The target is a DUF721 domain-containing protein from an unclassified bacterium.

Target sequence: MDKLSDFLNSSLNNKGLSGATGGAVVCFWADEWGKGRFKPISYFRGVLKVSVDSASAAQELQMESHKLIKHLNLIAAQNNGPKVREIRIVNIE

Starting nanobody, numbered sequentially along the chain: QVQLVESGGALVQPGGSLRLSCAASGFTSDDYAIRWYRQAPGKEREWVAGMFYVLGLTSYEDSVKGRFTISRDDARNTVYLQMNSLKPEDTAVYYCNVRLYRDYWGQGTQVTVSS

Modelled complex:
């Protein structure tokens, strides 16, 4: 019990708060918010890169980007995770 | 090598239940998300639900909330999709997906909801 508890606490401290895990969590919550309307690609130093499958999807996301940023930053504040400054659309497929 | 294998698809009556499995292997860490997508004939593939594996965080598309539940079995590195109150519009091939530096997909499992 203590061994498993120690492992879980160490894993959460390292994986839920920073580094590659933090970026993956940002992408996960962006996916949840977007419901498949765009594809989160990666997160690095405040920038969430996404792809979309149409020009109209890109326009919609740009118009709503402040809402997505607020949503992700609320989650980040609750979990001491990385903040998002910018949504960057990197391609239209 | 990352491998994803879906199973559990079947023919069921409306209102029925079904549990899909996604067996995952070949990962070097457990900080990944496993997602369920589905594709009906002639339609685009749509996101259904997801789990960020190591933290057990889950999310669901609105039309399946309350009916579908993701769970995991750490001993088998397997994620399940429990589907209850199935409707004809749930008929599709169901895929699991993991996105790392690229997308990995399983081969899919057919779910058919019909009288």

All structures described here, and every verdict on whether binding rose, fell or held, came from computation rather than measurement.

The first round put tyrosine in place of the nanobody's Asp31 in CDR1 and valine in place of Asp103 in CDR3, and the variant ranked worse than the starting design. Two negative charges were gone, but neither molecule could be placed reliably on the target, so no contact accounted for the difference.

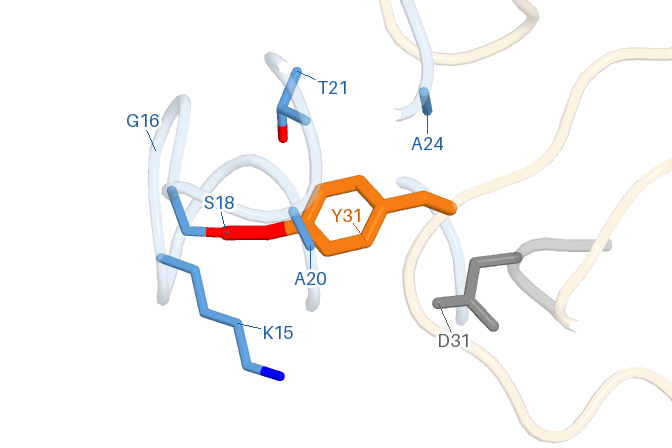
Tyrosine in place of binder Asp31 near target Ala20, Thr21 and Ala24, with the old side chain gray, the new one orange and target residues blue. Throughout, dashed lines are the polar contacts of just the one model drawn; a bond that most other predictions lack is treated as absent in the text.

Lysine in place of Arg35 in CDR1, with phenylalanine in place of Leu55 in CDR2, was predicted to impair binding. These substitutions preserved charge and hydrophobic character while changing shape. The binding mode stayed uncertain, and the starting design remained the incumbent, the best so far.

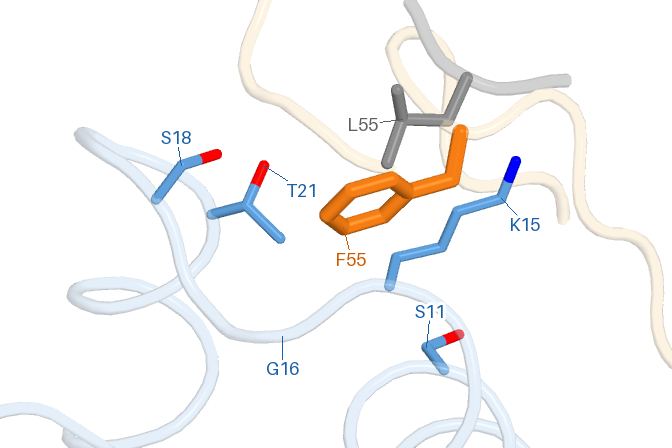
Phenylalanine in place of binder Leu55, near target Ser11, Lys15 and Thr21.

Round three combined serine in place of Gly50 and leucine in place of Phe52, both in CDR2, with valine in place of Arg99 in CDR3. It ranked better, and a well-defined complex emerged. Ser50 formed a hydrogen bond to the target's Asp31, which glycine has no side chain to make. Leu52 rested on a nonpolar helical patch formed by the target's Ala24, Val25 and Phe28, while Val99 met Ile41 on a target strand, plausibly a better partner for valine than for a long, charged arginine. The credit could not be divided, and all three substitutions passed into the new incumbent.

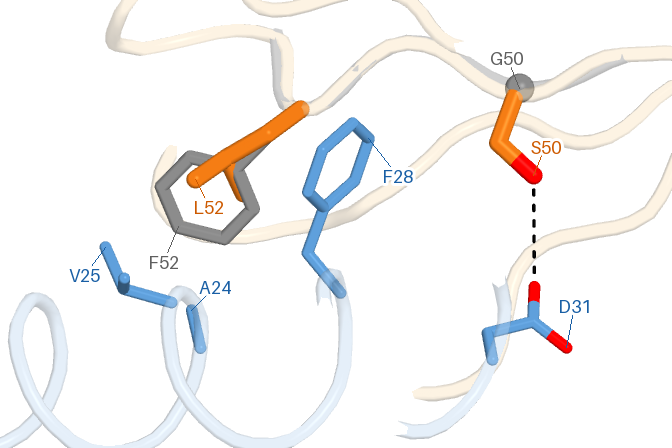
Leucine in place of binder Phe52 and serine in place of Gly50, with target Ala24, Val25, Phe28 and Asp31.

With leucine in place of Gly56 and glycine in place of Ser59, both in CDR2, the next variant ranked far worse. In the incumbent, Gly56 grazed the target's Phe7 and Ser59 lay against its Glu32; the variant had no dependable placement. Glycine permits backbone turns that leucine resists, so the loop may have been strained as well as deprived of the serine contact.

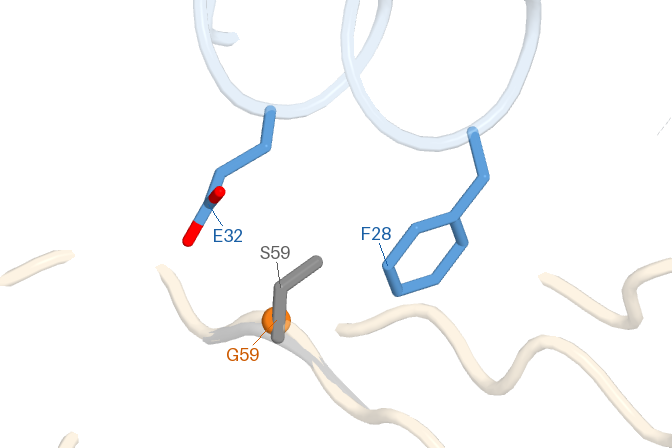
Glycine in place of binder Ser59, beside target Phe28 and Glu32.

Round five stayed in CDR2, with phenylalanine in place of Leu55, isoleucine in place of Leu57 and tyrosine in place of Ser59. Binding was predicted to be greatly impaired. Leu55 had touched the target's Leu12 and Lys15, and Leu57 had nestled against its Phe7, Leu8 and Phe28. Two bulky rings and a shifted branch point may have spoiled that fit, though the new complex was too uncertain to tell.

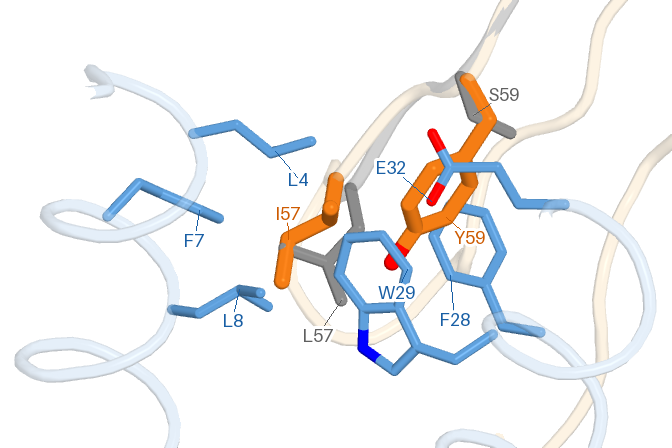
Tyrosine in place of binder Ser59 and isoleucine in place of Leu57, near target Phe7, Leu8, Phe28 and Glu32.

Glutamate in place of Leu52, together with phenylalanine in place of Asn97 in CDR3, ranked far worse, and no clear binding mode survived. The nonpolar patch under Leu52 offered nothing to compensate a buried carboxylate, making this a likely cause. However, Asn97 had brushed the target's Lys39, and exchanging its polar amide for a ring could also have contributed.

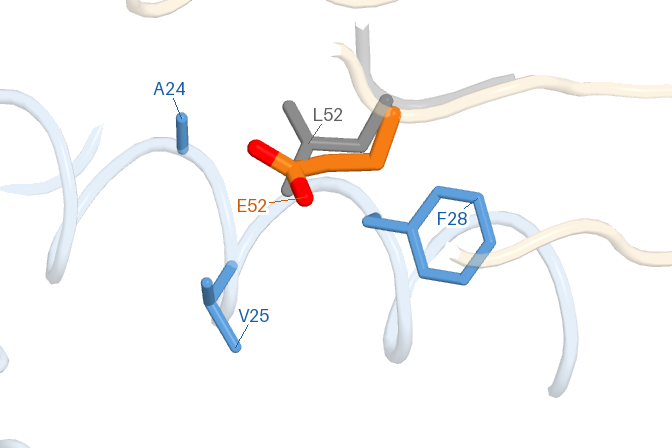
Glutamate in place of binder Leu52, facing target Ala24, Val25 and Phe28.

Round seven introduced valine in place of Arg35, phenylalanine in place of Gly56 and isoleucine in place of Leu57, and was predicted to impair binding severely. Arg35 had formed a salt bridge with the target's Asp31, which valine could not reproduce. The other substitutions altered the loop beside the target's Phe7. Without a trustworthy model of the variant, these effects could not be separated.

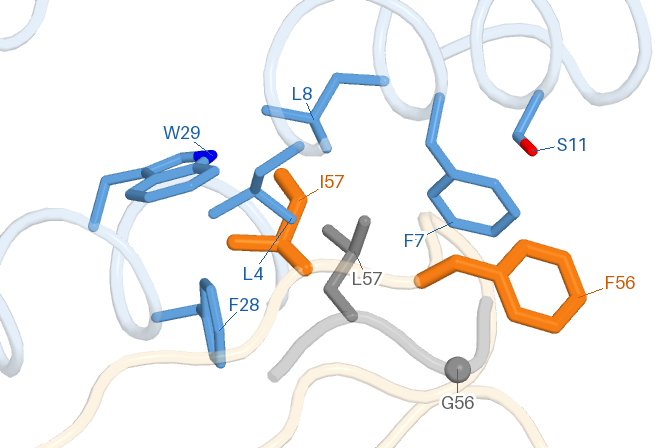
Isoleucine in place of binder Leu57 and phenylalanine in place of Gly56, near target Phe7, Leu8 and Phe28.

Restoring phenylalanine in place of Leu52, with alanine in place of Asp103, gave a design that ranked worse. Its orientation on the target was unresolved. Phenylalanine kept position 52 hydrophobic, whereas alanine removed the salt bridge from Asp103 to the target's Lys39, so the decline was not necessarily the ring's doing.

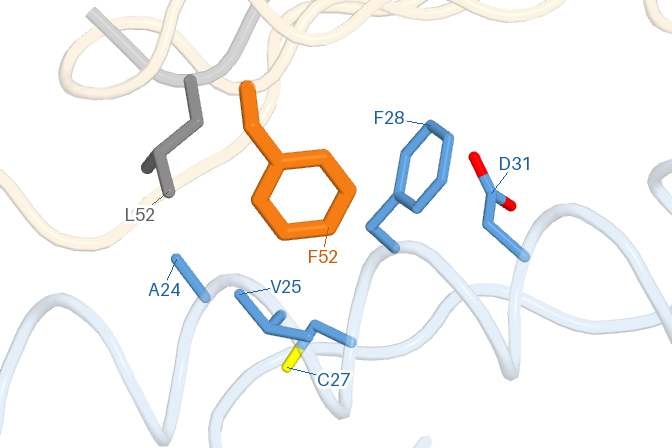
Phenylalanine in place of binder Leu52, with target Ala24, Val25 and Phe28.

Round nine brought tyrosine in place of Leu52, isoleucine in place of Leu57 and tyrosine in place of Ser59. It ranked far worse and could not be positioned with confidence. All three original residues had touched the helix bearing the target's Phe28 and Glu32. The substitutions at 57 and 59 were shared with round five, which cast suspicion on that pair and left tyrosine at 52 an open question.

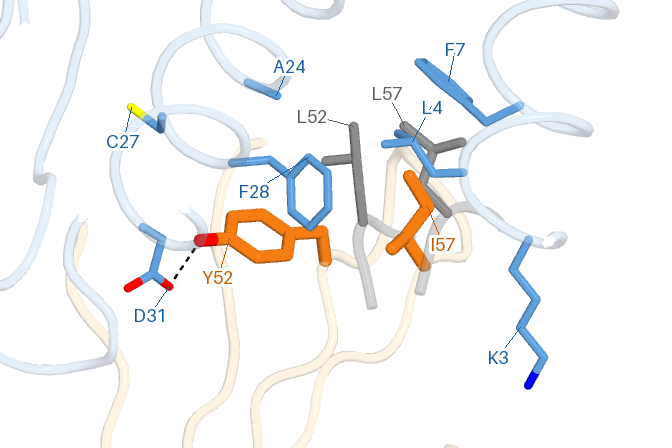
Tyrosine in place of binder Leu52 and isoleucine in place of Leu57, near target Phe7, Ala24 and Phe28.

Leucine in place of Ser50, tryptophan in place of Leu55 and glycine in place of Ser59 were together predicted to impair binding. The variant, which found no settled position, lacked both the hydroxyl that had bonded to the target's Asp31 and the one beside its Glu32. Small polar side chains probably suited this acidic stretch better, although the large tryptophan was another possible burden.

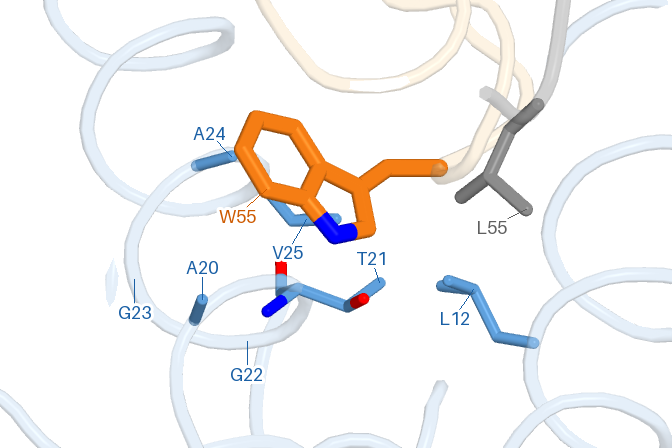
Tryptophan in place of binder Leu55, near target Leu12, Thr21 and Val25.

In round eleven, histidine in place of the nanobody's Asp31 and phenylalanine in place of Ser50 ranked far worse. The aspartate had lain against the target's loop residues Ala20 and Thr21. No reliable complex remained, and again a larger, nonpolar residue at 50 had removed the hydrogen bond to the target's Asp31.

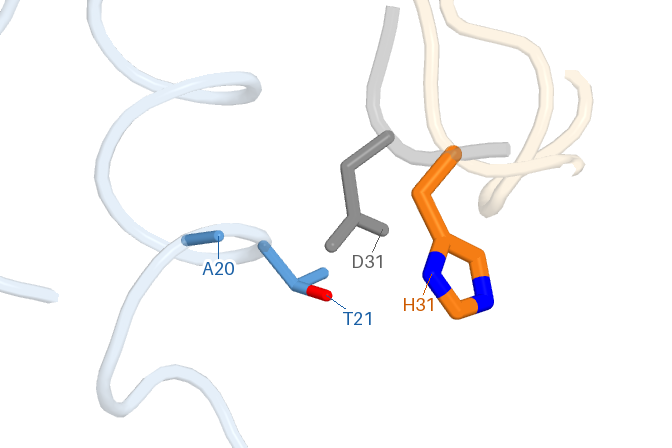
Histidine in place of binder Asp31, beside target Ala20 and Thr21.

Predicted binding was also impaired by lysine in place of Arg35 with aspartate in place of Gly56, and the arrangement became uncertain. Lysine retained the positive charge facing the target's Asp31, but lacked arginine's flat guanidinium group, which can donate several hydrogen bonds at once. A new charge beside the target's Phe7 may equally have been unwelcome.

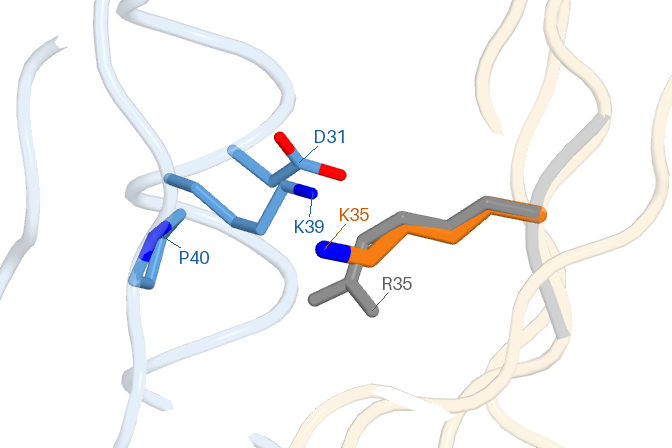
Lysine in place of binder Arg35, with target Asp31, Lys39 and Pro40.

Round thirteen paired tyrosine in place of Leu52 with asparagine in place of Tyr101 in CDR3. This design ranked far better and became the incumbent. Tyr52 covered the same target residues as leucine had, Ala24, Val25 and Phe28, with a broader aromatic face. Asn101 just reached the target's Ser42, whereas Tyr101 had made no consistent contact.

The whole nanobody also shifted. Its Asp31 gained a hydrogen bond to the backbone of the target's Gly22, Arg35 came against the target's Pro40, and framework residue Trp47 met the target's Asp31. The gain may have come from this reseating, and could not be assigned to either substitution alone. It did show that tyrosine at 52 could be accommodated, despite round nine.

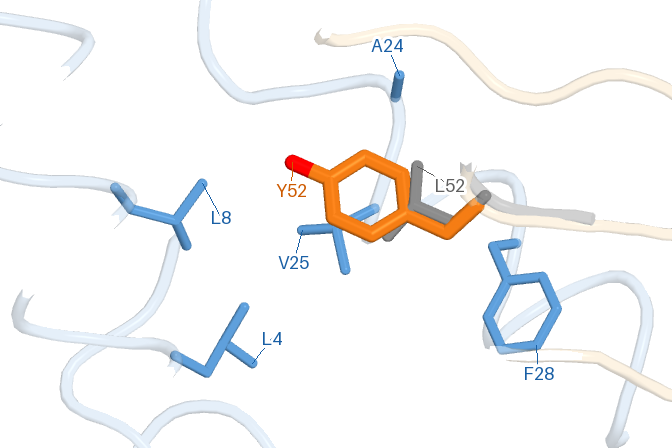
Tyrosine in place of binder Leu52, with target Ala24, Val25 and Phe28.

Valine in place of Arg35, accompanied by threonine in place of Met51 in CDR2, ranked far worse than this new incumbent. Arginine had linked the target's helix and strand, through a salt bridge to Asp31 and a hydrogen bond to the Pro40 backbone. Valine kept only a glancing contact with that aspartate, while Thr51 skimmed the target's Phe28 just as methionine had.

Elsewhere, Ser50 lost its packing against the target's Asp31, Val54 left the target's Phe7, and the salt bridge from Asp103 to the target's Lys39 broke. New hydrogen bonds from the nanobody's Asp31 to the target backbone at Gly23 and Ala24 did not compensate. The missing arginine was the likelier cause.

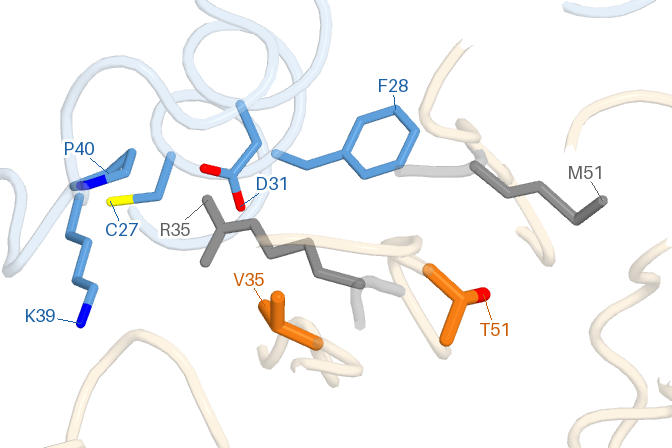
Valine in place of binder Arg35 and threonine in place of Met51, with target Phe28, Asp31 and Pro40.

Round fifteen tried serine in place of Arg35 and isoleucine in place of Leu55, which were predicted to impair binding sharply. The complex lost its definition. Serine was polar but uncharged, and probably too short to span the target's Asp31 and Pro40. Isoleucine also reshaped a side chain that, since the shift, had rested on the target's Leu4 and Phe7.

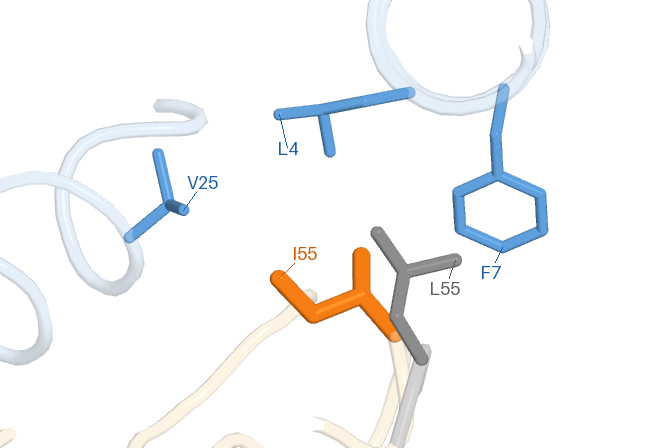
Isoleucine in place of binder Leu55, near target Leu4, Phe7 and Val25.

A variant with arginine in place of the nanobody's Asp31 and aspartate in place of Ser59 ranked far worse and had no convincing placement. Arginine's side chain could not accept a hydrogen bond from the target's Gly22 backbone, as aspartate's could. Ser59 had lain against the target's Phe28 and Glu32, where a carboxylate would presumably face both a nonpolar ring and a like charge.

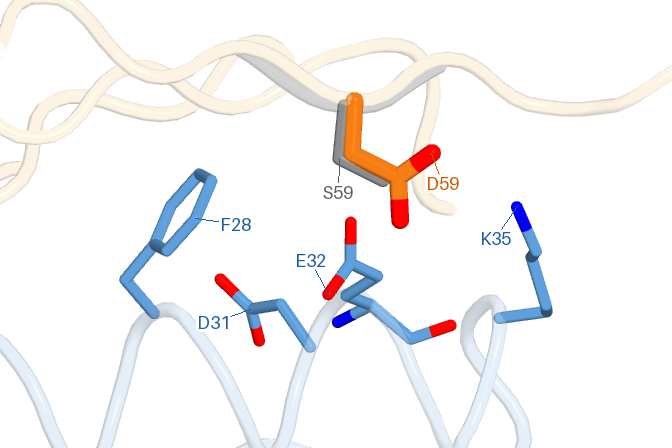
Aspartate in place of binder Ser59, near target Phe28 and Glu32.

Round seventeen put arginine in place of Asp30 and valine in place of Ala33, both in CDR1, and was predicted to improve binding. Position 30 had no lasting target contact before or after. Ala33 had only skirted the target's Ala24 and Phe28, whereas valine sat firmly against both and reached Cys27. Better filling of this nonpolar space was the natural inference, though an effect of the charge reversal was not excluded.

The nanobody's Asp31 and Arg35 gained packing against the target's Gly22 and Asp31, respectively, and framework Asp62 formed a salt bridge with the target's Lys35. In exchange, Arg35, Trp47 and Val99 lost packing against the target's Pro40, Asp31 and Cys27, respectively. Both substitutions were retained.

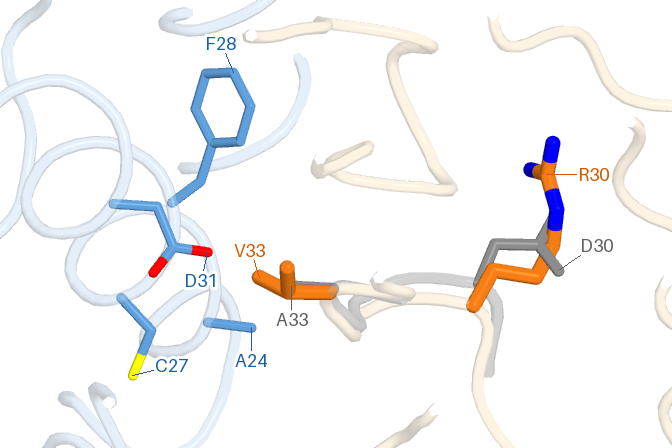
Valine in place of binder Ala33 and arginine in place of Asp30, with target Ala24, Cys27 and Phe28.

That design was the best overall, ranking far better than the start, with a confidently modelled interface. It carried the substitutions Arg30, Val33, Ser50, Tyr52, Val99 and Asn101.

Final sequence: QVQLVESGGALVQPGGSLRLSCAASGFTSRDYVIRWYRQAPGKEREWVASMYYVLGLTSYEDSVKGRFTISRDDARNTVYLQMNSLKPEDTAVYYCNVVLNRDYWGQGTQVTVSS

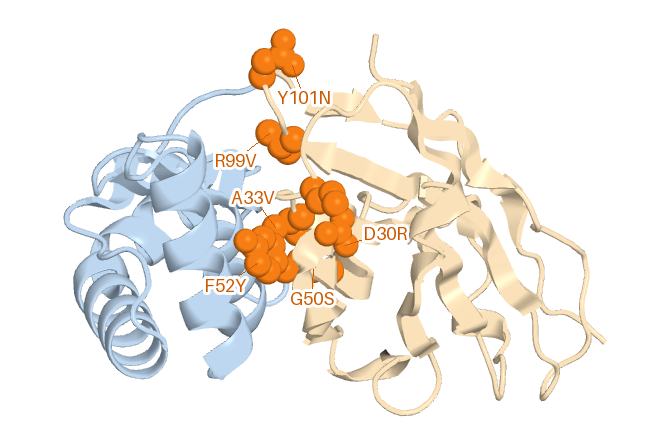
The final complex, with the target pale blue, the binder pale orange and side chains that differ from the start as orange spheres.

The predictions favored hydrophobic coverage of the target's helical patch at Ala24, Val25, Cys27 and Phe28, supplied by valine at binder position 33 and tyrosine at 52. Binder Leu57 added to this at Phe28, while Val54, Leu55 and Val99 met the target's Phe7, Leu4 and Ile41, respectively.

Around this core, the models favored closely matched polar partners. The target's Asp31 was best served by a long, charged arginine at binder position 35 and a small hydroxyl at 50. Its Lys39 paired with binder Asn97 and Asp103, its Lys35 with Asp62 and the Tyr60 backbone, and its Gly22 backbone with the binder's Asp31.

The changes to avoid, with the caution that each was tested alongside others, were replacing binder Arg35, removing the acids at 31 or 103, adding bulk at 50, placing acids at 52 or 59, and disturbing the shape of CDR2 at Leu55, Gly56, Leu57 and Ser59.